The target is a RelE/ParE family toxin from a type II toxin-antitoxin system, and the binder is a nanobody.

Target sequence: MAFKSVTTSYFDKKFSKLTNKNETFKRQVINKLKEIRQHPEIGEPKSHALRGLRGLHISEHFVVVYLIFKDYVIFINLDHHDKAYDPNTMKRLIRRLLEDERLLAALEISDITVDDFARFVTTVGT

Starting nanobody: EVQLVESGGGLVQAGGFLRLSCELRGSTFDNYAMAWFRQAPGKEREFVAGMGESTEYGEFVKGRFTISRDNAKSTVYLQMSSLKPEDTAIYFCARSFSFFVSPEESQYYYWGRGTQVTVSS

In silico complex, binder last:
Amino acid sequence: MAFKSVTTSYFDKKFSKLTNKNETFKRQVINKLKEIRQHPEIGEPKSHALRGLRGLHISEHFVVVYLIFKDYVIFINLDHHDKAYDPNTMKRLIRRLLEDERLLAALEISDITVDDFARFVTTVGT
Amino acid sequence: EVQLVESGGGLVQAGGFLRLSCELRGSTFDNYAMAWFRQAPGKEREFVAGMGESTEYGEFVKGRFTISRDNAKSTVYLQMSSLKPEDTAIYFCARSFSFFVSPEESQYYYWGRGTQVTVSS
């Protein structure tokens, strides 16, 4: 199955902030995102408050956090491993998925309804 | 409504130059990847060049084309040089859902109508 990738507005801001002055790290992140798109299952599935999320180390210190929905990989956070899974941050980011206009536009073009996505979002972080 | 409007195509002799433009209308010009694809009659659409977090070119380009952008005009350009009859095609502008560039057309969700480039021998 060929997956499509989407980055959230929050992910884009974190990516820009963390990679702006470090070209080597930027390349590492981009290569890992491509790898995840090709093989979304390689990230560690999370449980409990983070149920439904997956995480994958990019380096010793940093993690990308993402979701898989239908044929999409949705990248939602990039941060130091001490911060990437903060439950309050993740809860807020999950709630805001339904407000991310670019993500919703991508789903609509693929004939995925907002209701289907909303039902999926309710399963995250049970 | 989001629109991609290509222009700059036409008829040119082999060895000639063209600059294609793609203007993004109805949305904020951002860092999400934009790309040029082309399709010759009877052939599949193929990746020409893309610009986002990185700049990438199809292997057949071999330094002849350059992609660039002008944020103030919300426009992406394809500067084509050393044109060959094999470059004859409809050139399409496309916009993706992320900042990284892909040669796969399935990663692009908005498409322009295309602009014809015809290169005579």

The site spans a strand (Lys4 to Thr7) and helical surfaces bearing Asp12, Phe15, Ile30 to Arg37, and Arg102 to Ile109. Numbering is sequential along each chain, not by an antibody scheme. All structures and binding effects here are computed, not measured. Each candidate is compared with its parent, the best design so far.

## Candidate 1

Problem: What does Y109S do in the binder's CDR3?

Solution: The predicted effect is negative, so the parent stays. Binder Tyr109 packs against target Ile109, whereas the serine variant cannot be placed reliably. A small polar side chain probably covers this hydrophobic spot poorly.

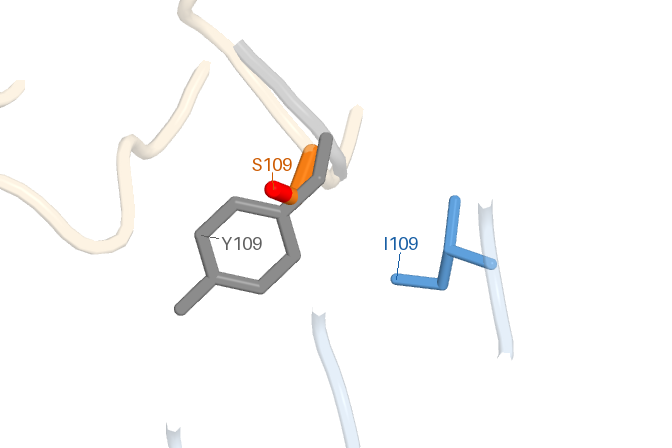
Y109S laid onto the parent's pose near target Ile109, with the old side chain gray, the new one orange and target residues blue. In every panel, a dashed line is a polar contact in that particular model; only those that persist from model to model count as bonds in the text.

## Candidate 2

Problem: How does the neighboring CDR3 mutation Y110L fare?

Solution: It is a predicted gain and becomes the parent. Tyrosine rests on target Ile109, which leucine only grazes. Elsewhere, binder Tyr32 gains a hydrogen bond to target Arg102, while binder Glu53 stops packing on target Lys26. The benefit may be indirect, since the local contact does not explain it.

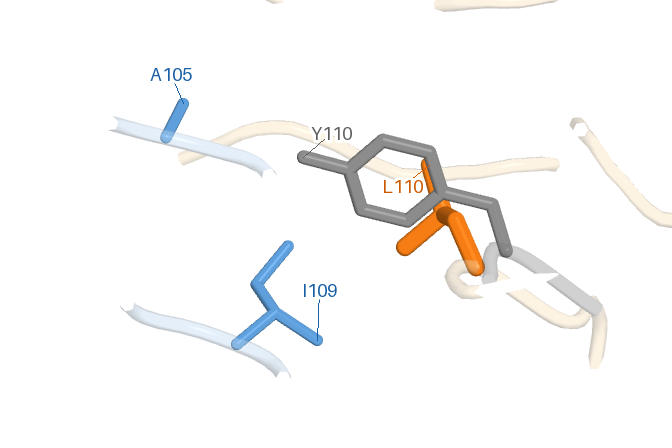
Y110L with target Ala105 and Ile109.

## Candidate 3

Problem: What follows from D30N in CDR1?

Solution: A large predicted loss, and the mutation is dropped. Binder Asp30 lies against target Arg102 and forms a salt bridge with it in the starting design. Asparagine keeps the shape without the charge, and its model has no dependable pose, suggesting that the charge matters.

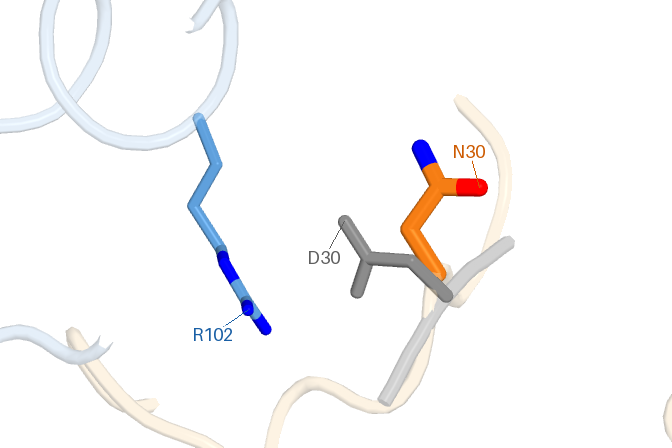
D30N with target Arg102.

## Candidate 4

Problem: What about D30S at the same position?

Solution: It is expected to hurt badly and is also dropped. With serine replacing the aspartate that meets target Arg102, the binder's placement again becomes uncertain. Both substitutes can hydrogen-bond, so polarity alone seems insufficient.

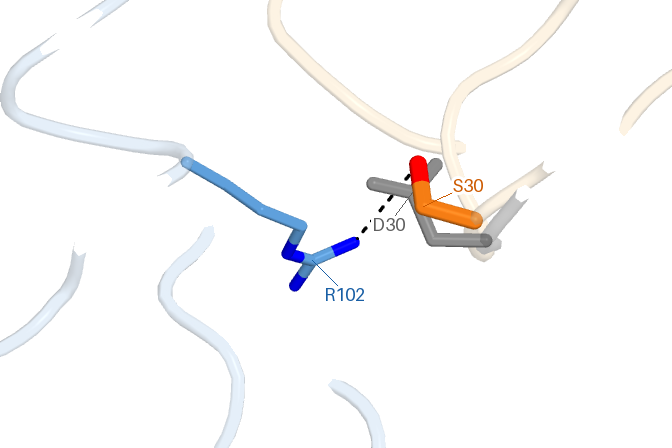
D30S with target Arg102.

## Candidate 5

Problem: How does E53R+S102G+Y109S, spanning CDR2 and CDR3, compare?

Solution: It is far inferior by the score, and the parent stands. In the parent, binder Glu53 packs on target Phe15 and Ile30 and has a backbone hydrogen bond with Lys26. Binder Ser102 skims target Arg37, and binder Tyr109 covers target Ala106 and Ile109. The variant has no trustworthy pose. Y109S is already unfavorable alone, so the other mutations cannot be judged.

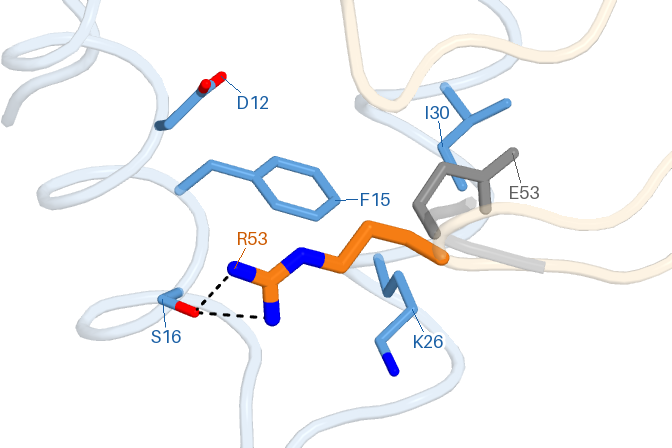
E53R with target Asp12, Phe15, Ser16, Lys26 and Ile30.

## Candidate 6

Problem: What is the effect of F100L in CDR3?

Solution: The predicted effect is positive, and the mutation is kept. Phenylalanine touches target Ser5, Leu33 and Lys34, while leucine concentrates on Leu33. Binder Asn31 also gains packing on target Asp12 and a hydrogen bond to Arg102. A smaller hydrophobic group may fit this helix more easily and let CDR1 settle.

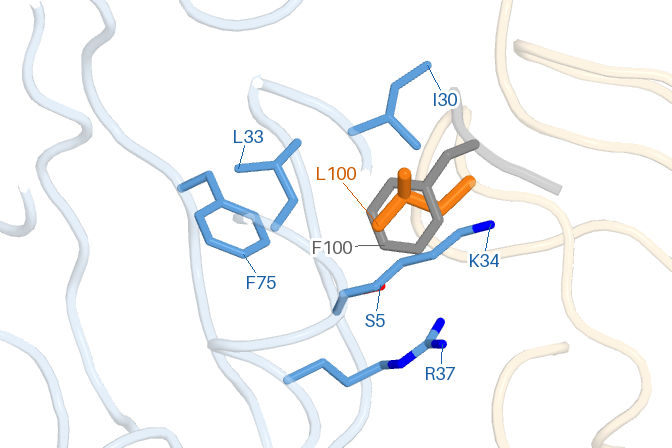
F100L with target Ser5, Ile30, Leu33, Lys34, Arg37 and Phe75.

## Candidate 7

Problem: What happens with E53A+F99I+Y109F, across CDR2 and CDR3?

Solution: The set is expected to help and is carried forward. Binder Ala53 packs on target Phe15 and Ile30, where glutamate reaches only Ile30 in this parent. Binder Ile99 keeps target Asp12 and Phe15, gives up the ring's packing on Thr7, Phe11 and Leu33, and makes a backbone hydrogen bond to Thr7. Binder Phe109 retains target Ile109 and trades Ala106 for Lys4 and Tyr72.

Binder Phe97 shifts from target Lys4 toward Ala105 and Ile109, binder Ser98 meets target Ser5, and binder Asn31 loses its recent contacts. Removing charge beside a hydrophobic patch plausibly contributes, but no mutation can be credited alone.

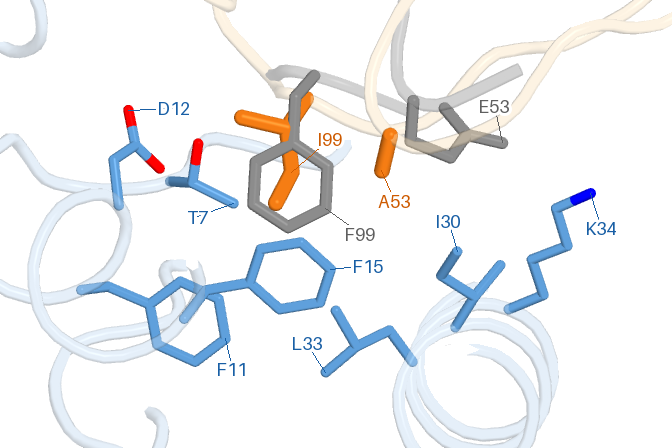
F99I+E53A with target Thr7, Phe11, Asp12, Phe15, Ile30, Leu33 and Lys34.

## Candidate 8

Problem: Where does D30L+Y32F+F97Y, in CDR1 and CDR3, lead?

Solution: To a predicted loss, leaving the parent in place. Binder Leu30 forfeits the salt bridge to target Arg102. Binder Phe32 has no stable contact, whereas tyrosine packs on Arg102 and hydrogen-bonds to it and the target's Thr7 backbone. Binder Tyr97 keeps most of phenylalanine's contacts but leaves target Val6, and binder Leu100 loses target Lys34. Releasing Arg102 is a plausible cause, though it is not isolated.

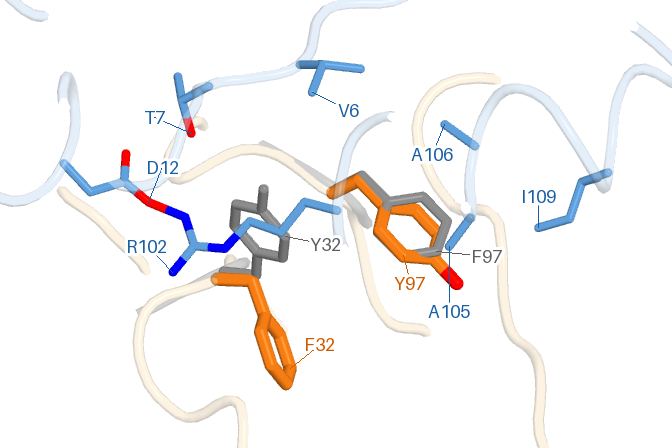
F97Y+Y32F with target Val6, Thr7, Asp12, Arg102, Ala105, Ala106 and Ile109.

## Candidate 9

Problem: How does N31R+A53P+S98A, touching each CDR, perform?

Solution: The predicted effect is strongly negative, so the set is discarded. Binder Arg31 hydrogen-bonds to target Ser16, which asparagine only brushes. Binder Pro53 keeps alanine's contacts. Binder Ala98 loses a hydrogen bond to target Ser5 but packs on Ser5 and Val6, and binder Leu100 leaves target Lys34. These modest shifts do not explain so large a drop. Proline may strain CDR2, or the added positive charge may be unwelcome.

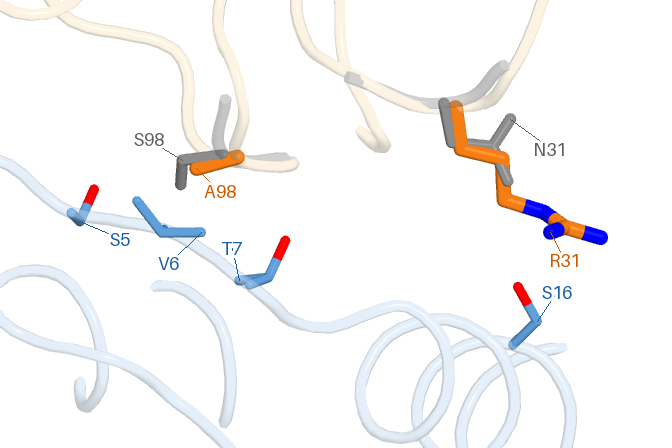
S98A+N31R with target Ser5, Val6, Thr7 and Ser16.

## Candidate 10

Problem: What does I99T change in CDR3?

Solution: It is expected to hurt and is not kept. Threonine preserves the backbone hydrogen bond to target Thr7 but loses isoleucine's packing on Asp12 and Phe15. Both side chains are β-branched, so the smaller size and polar hydroxyl are the likely problem.

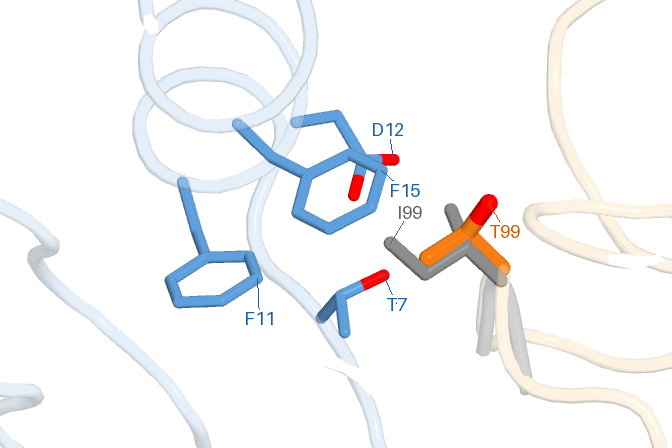
I99T with target Thr7, Phe11, Asp12 and Phe15.

## Candidate 11

Problem: What comes of Y32L+F97L, in CDR1 and CDR3?

Solution: The pair is superior by the score and becomes the parent. Binder Leu32 still packs on target Arg102, without tyrosine's hydrogen bonds. Binder Leu97 keeps target Val6, Ala106 and the backbone pairing with Thr7, while exchanging Ala105 and Ile109 for Arg102 and Leu103. Binder Ser98 gains target Val6, binder Phe109 leaves target Ile109, and binder Arg95 approaches the like-charged Arg102. A better fit between strand and helix may outweigh these costs, but the mutations' shares are unknown.

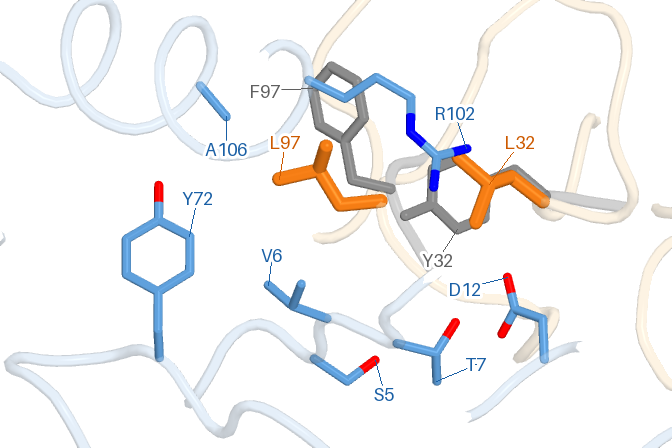
F97L+Y32L with target Ser5, Val6, Thr7, Asp12, Tyr72, Arg102 and Ala106.

## Candidate 12

Problem: How does N31H in CDR1 compare?

Solution: The predicted effect is neutral, and the parent remains. Asparagine only brushes target Ser16 and histidine makes no lasting contact, so little seems to be at stake.

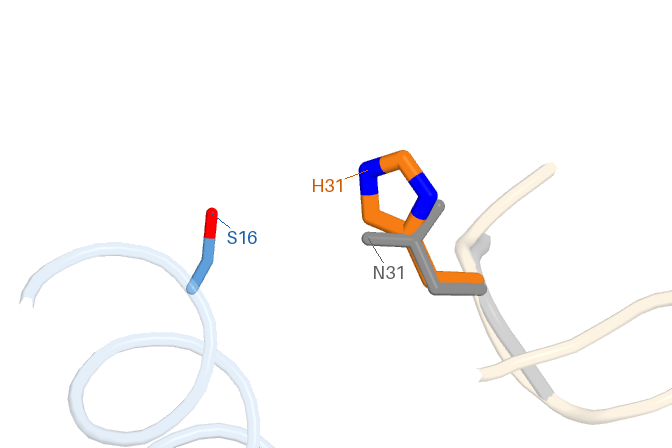
N31H with target Ser16.

## Candidate 13

Problem: What results from V101H in CDR3?

Solution: A predicted loss, so valine stays. Valine lightly touches target Lys34 and Arg37, and histidine only Arg37. A salt bridge between binder Glu56 and target Lys34 also disappears, which may account for the decline.

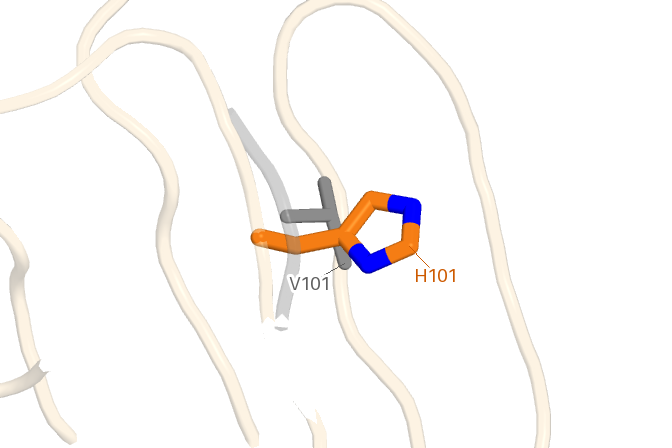
V101H, with no target residue close enough to be drawn.

## Candidate 14

Problem: What does L32D do in CDR1?

Solution: It is about level by the score and is not adopted. Binder Asp32 replaces leucine's packing on target Arg102 with a salt bridge, but sits near the like-charged target Asp12, and binder Asp30 loses its own bridge. Binder Arg95 no longer crowds Arg102, and binder Asn31, Leu97 and Ser98 pick up contacts. The gains and losses appear to cancel, with the salt bridge merely relocated.

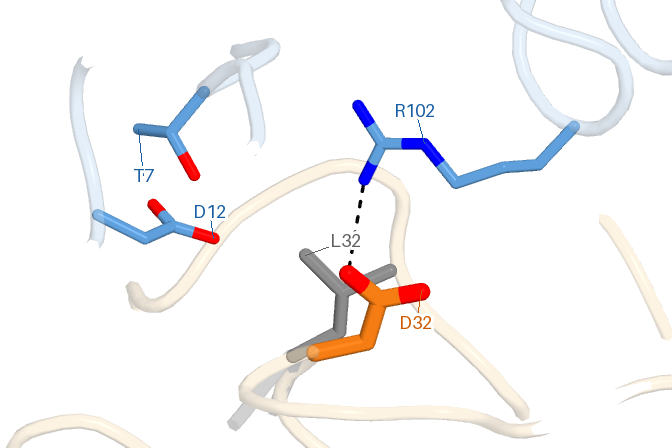
L32D with target Thr7, Asp12 and Arg102.

## Candidate 15

Problem: How does S98A in CDR3 fare alone?

Solution: No clear change is predicted, so serine stays. Alanine loses the hydrogen bond to target Ser5 but extends its packing from Ser5 and Val6 to Thr7, while binder Gln107 gains a hydrogen bond to Ser5. Although the parent differs, this suggests that S98A is not the main cause of candidate 9's loss.

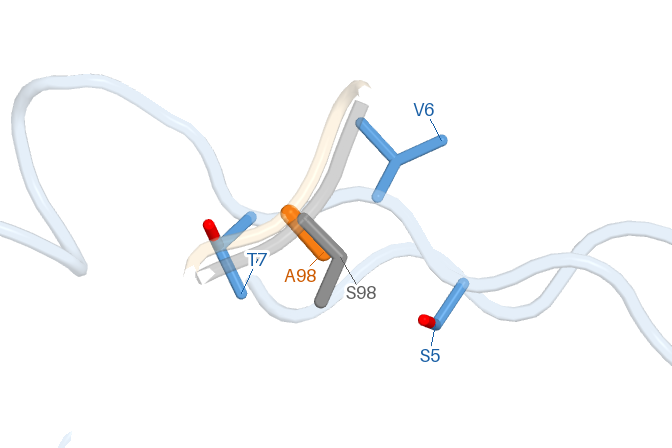
S98A with target Ser5, Val6 and Thr7.

## What the predictions favor

The best design is candidate 11, which carries Y32L+E53A+F97L+F99I+F100L+Y109F+Y110L. It is far superior to the start by the score, with a confidently modelled interface.

Final nanobody: EVQLVESGGGLVQAGGFLRLSCELRGSTFDNLAMAWFRQAPGKEREFVAGMGASTEYGEFVKGRFTISRDNAKSTVYLQMSSLKPEDTAIYFCARSLSILVSPEESQYFLWGRGTQVTVSS

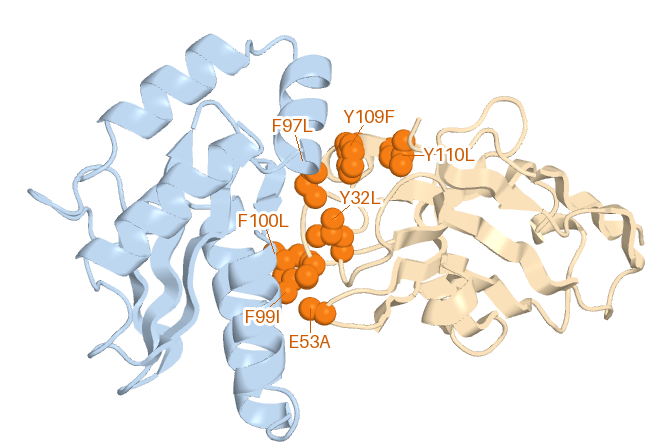
The final complex, with the target pale blue, the binder pale orange and side chains that differ from the start as orange spheres.

The predictions favor a CDR3 that hydrogen-bonds along the target's strand and places medium-sized hydrophobic side chains around it. Binder Leu97 meets target Val6, Leu103 and Ala106, binder Ile99 covers target Phe15, and binder Leu100 rests on target Leu33. Position 98 accepts serine or alanine, and binder Gln107 bonds to the target backbone at Phe3 and Ser5.

Around this core, they favor binder Asp30 paired with target Arg102, and binder Glu56 with target Lys34. Alanine at binder position 53 suits target Phe15 and Ile30, and an aromatic ring suits position 109, although alanine and phenylalanine there appear only in combination. Leucine is preferred to tyrosine at 110, while 32 takes leucine or aspartate.

The changes to avoid in the binder are neutral replacements for Asp30, small polar residues at 99 or 109, and histidine at 101. Arginine and proline at 53 remain suspect, but unproven, because each appears only within an unfavorable set.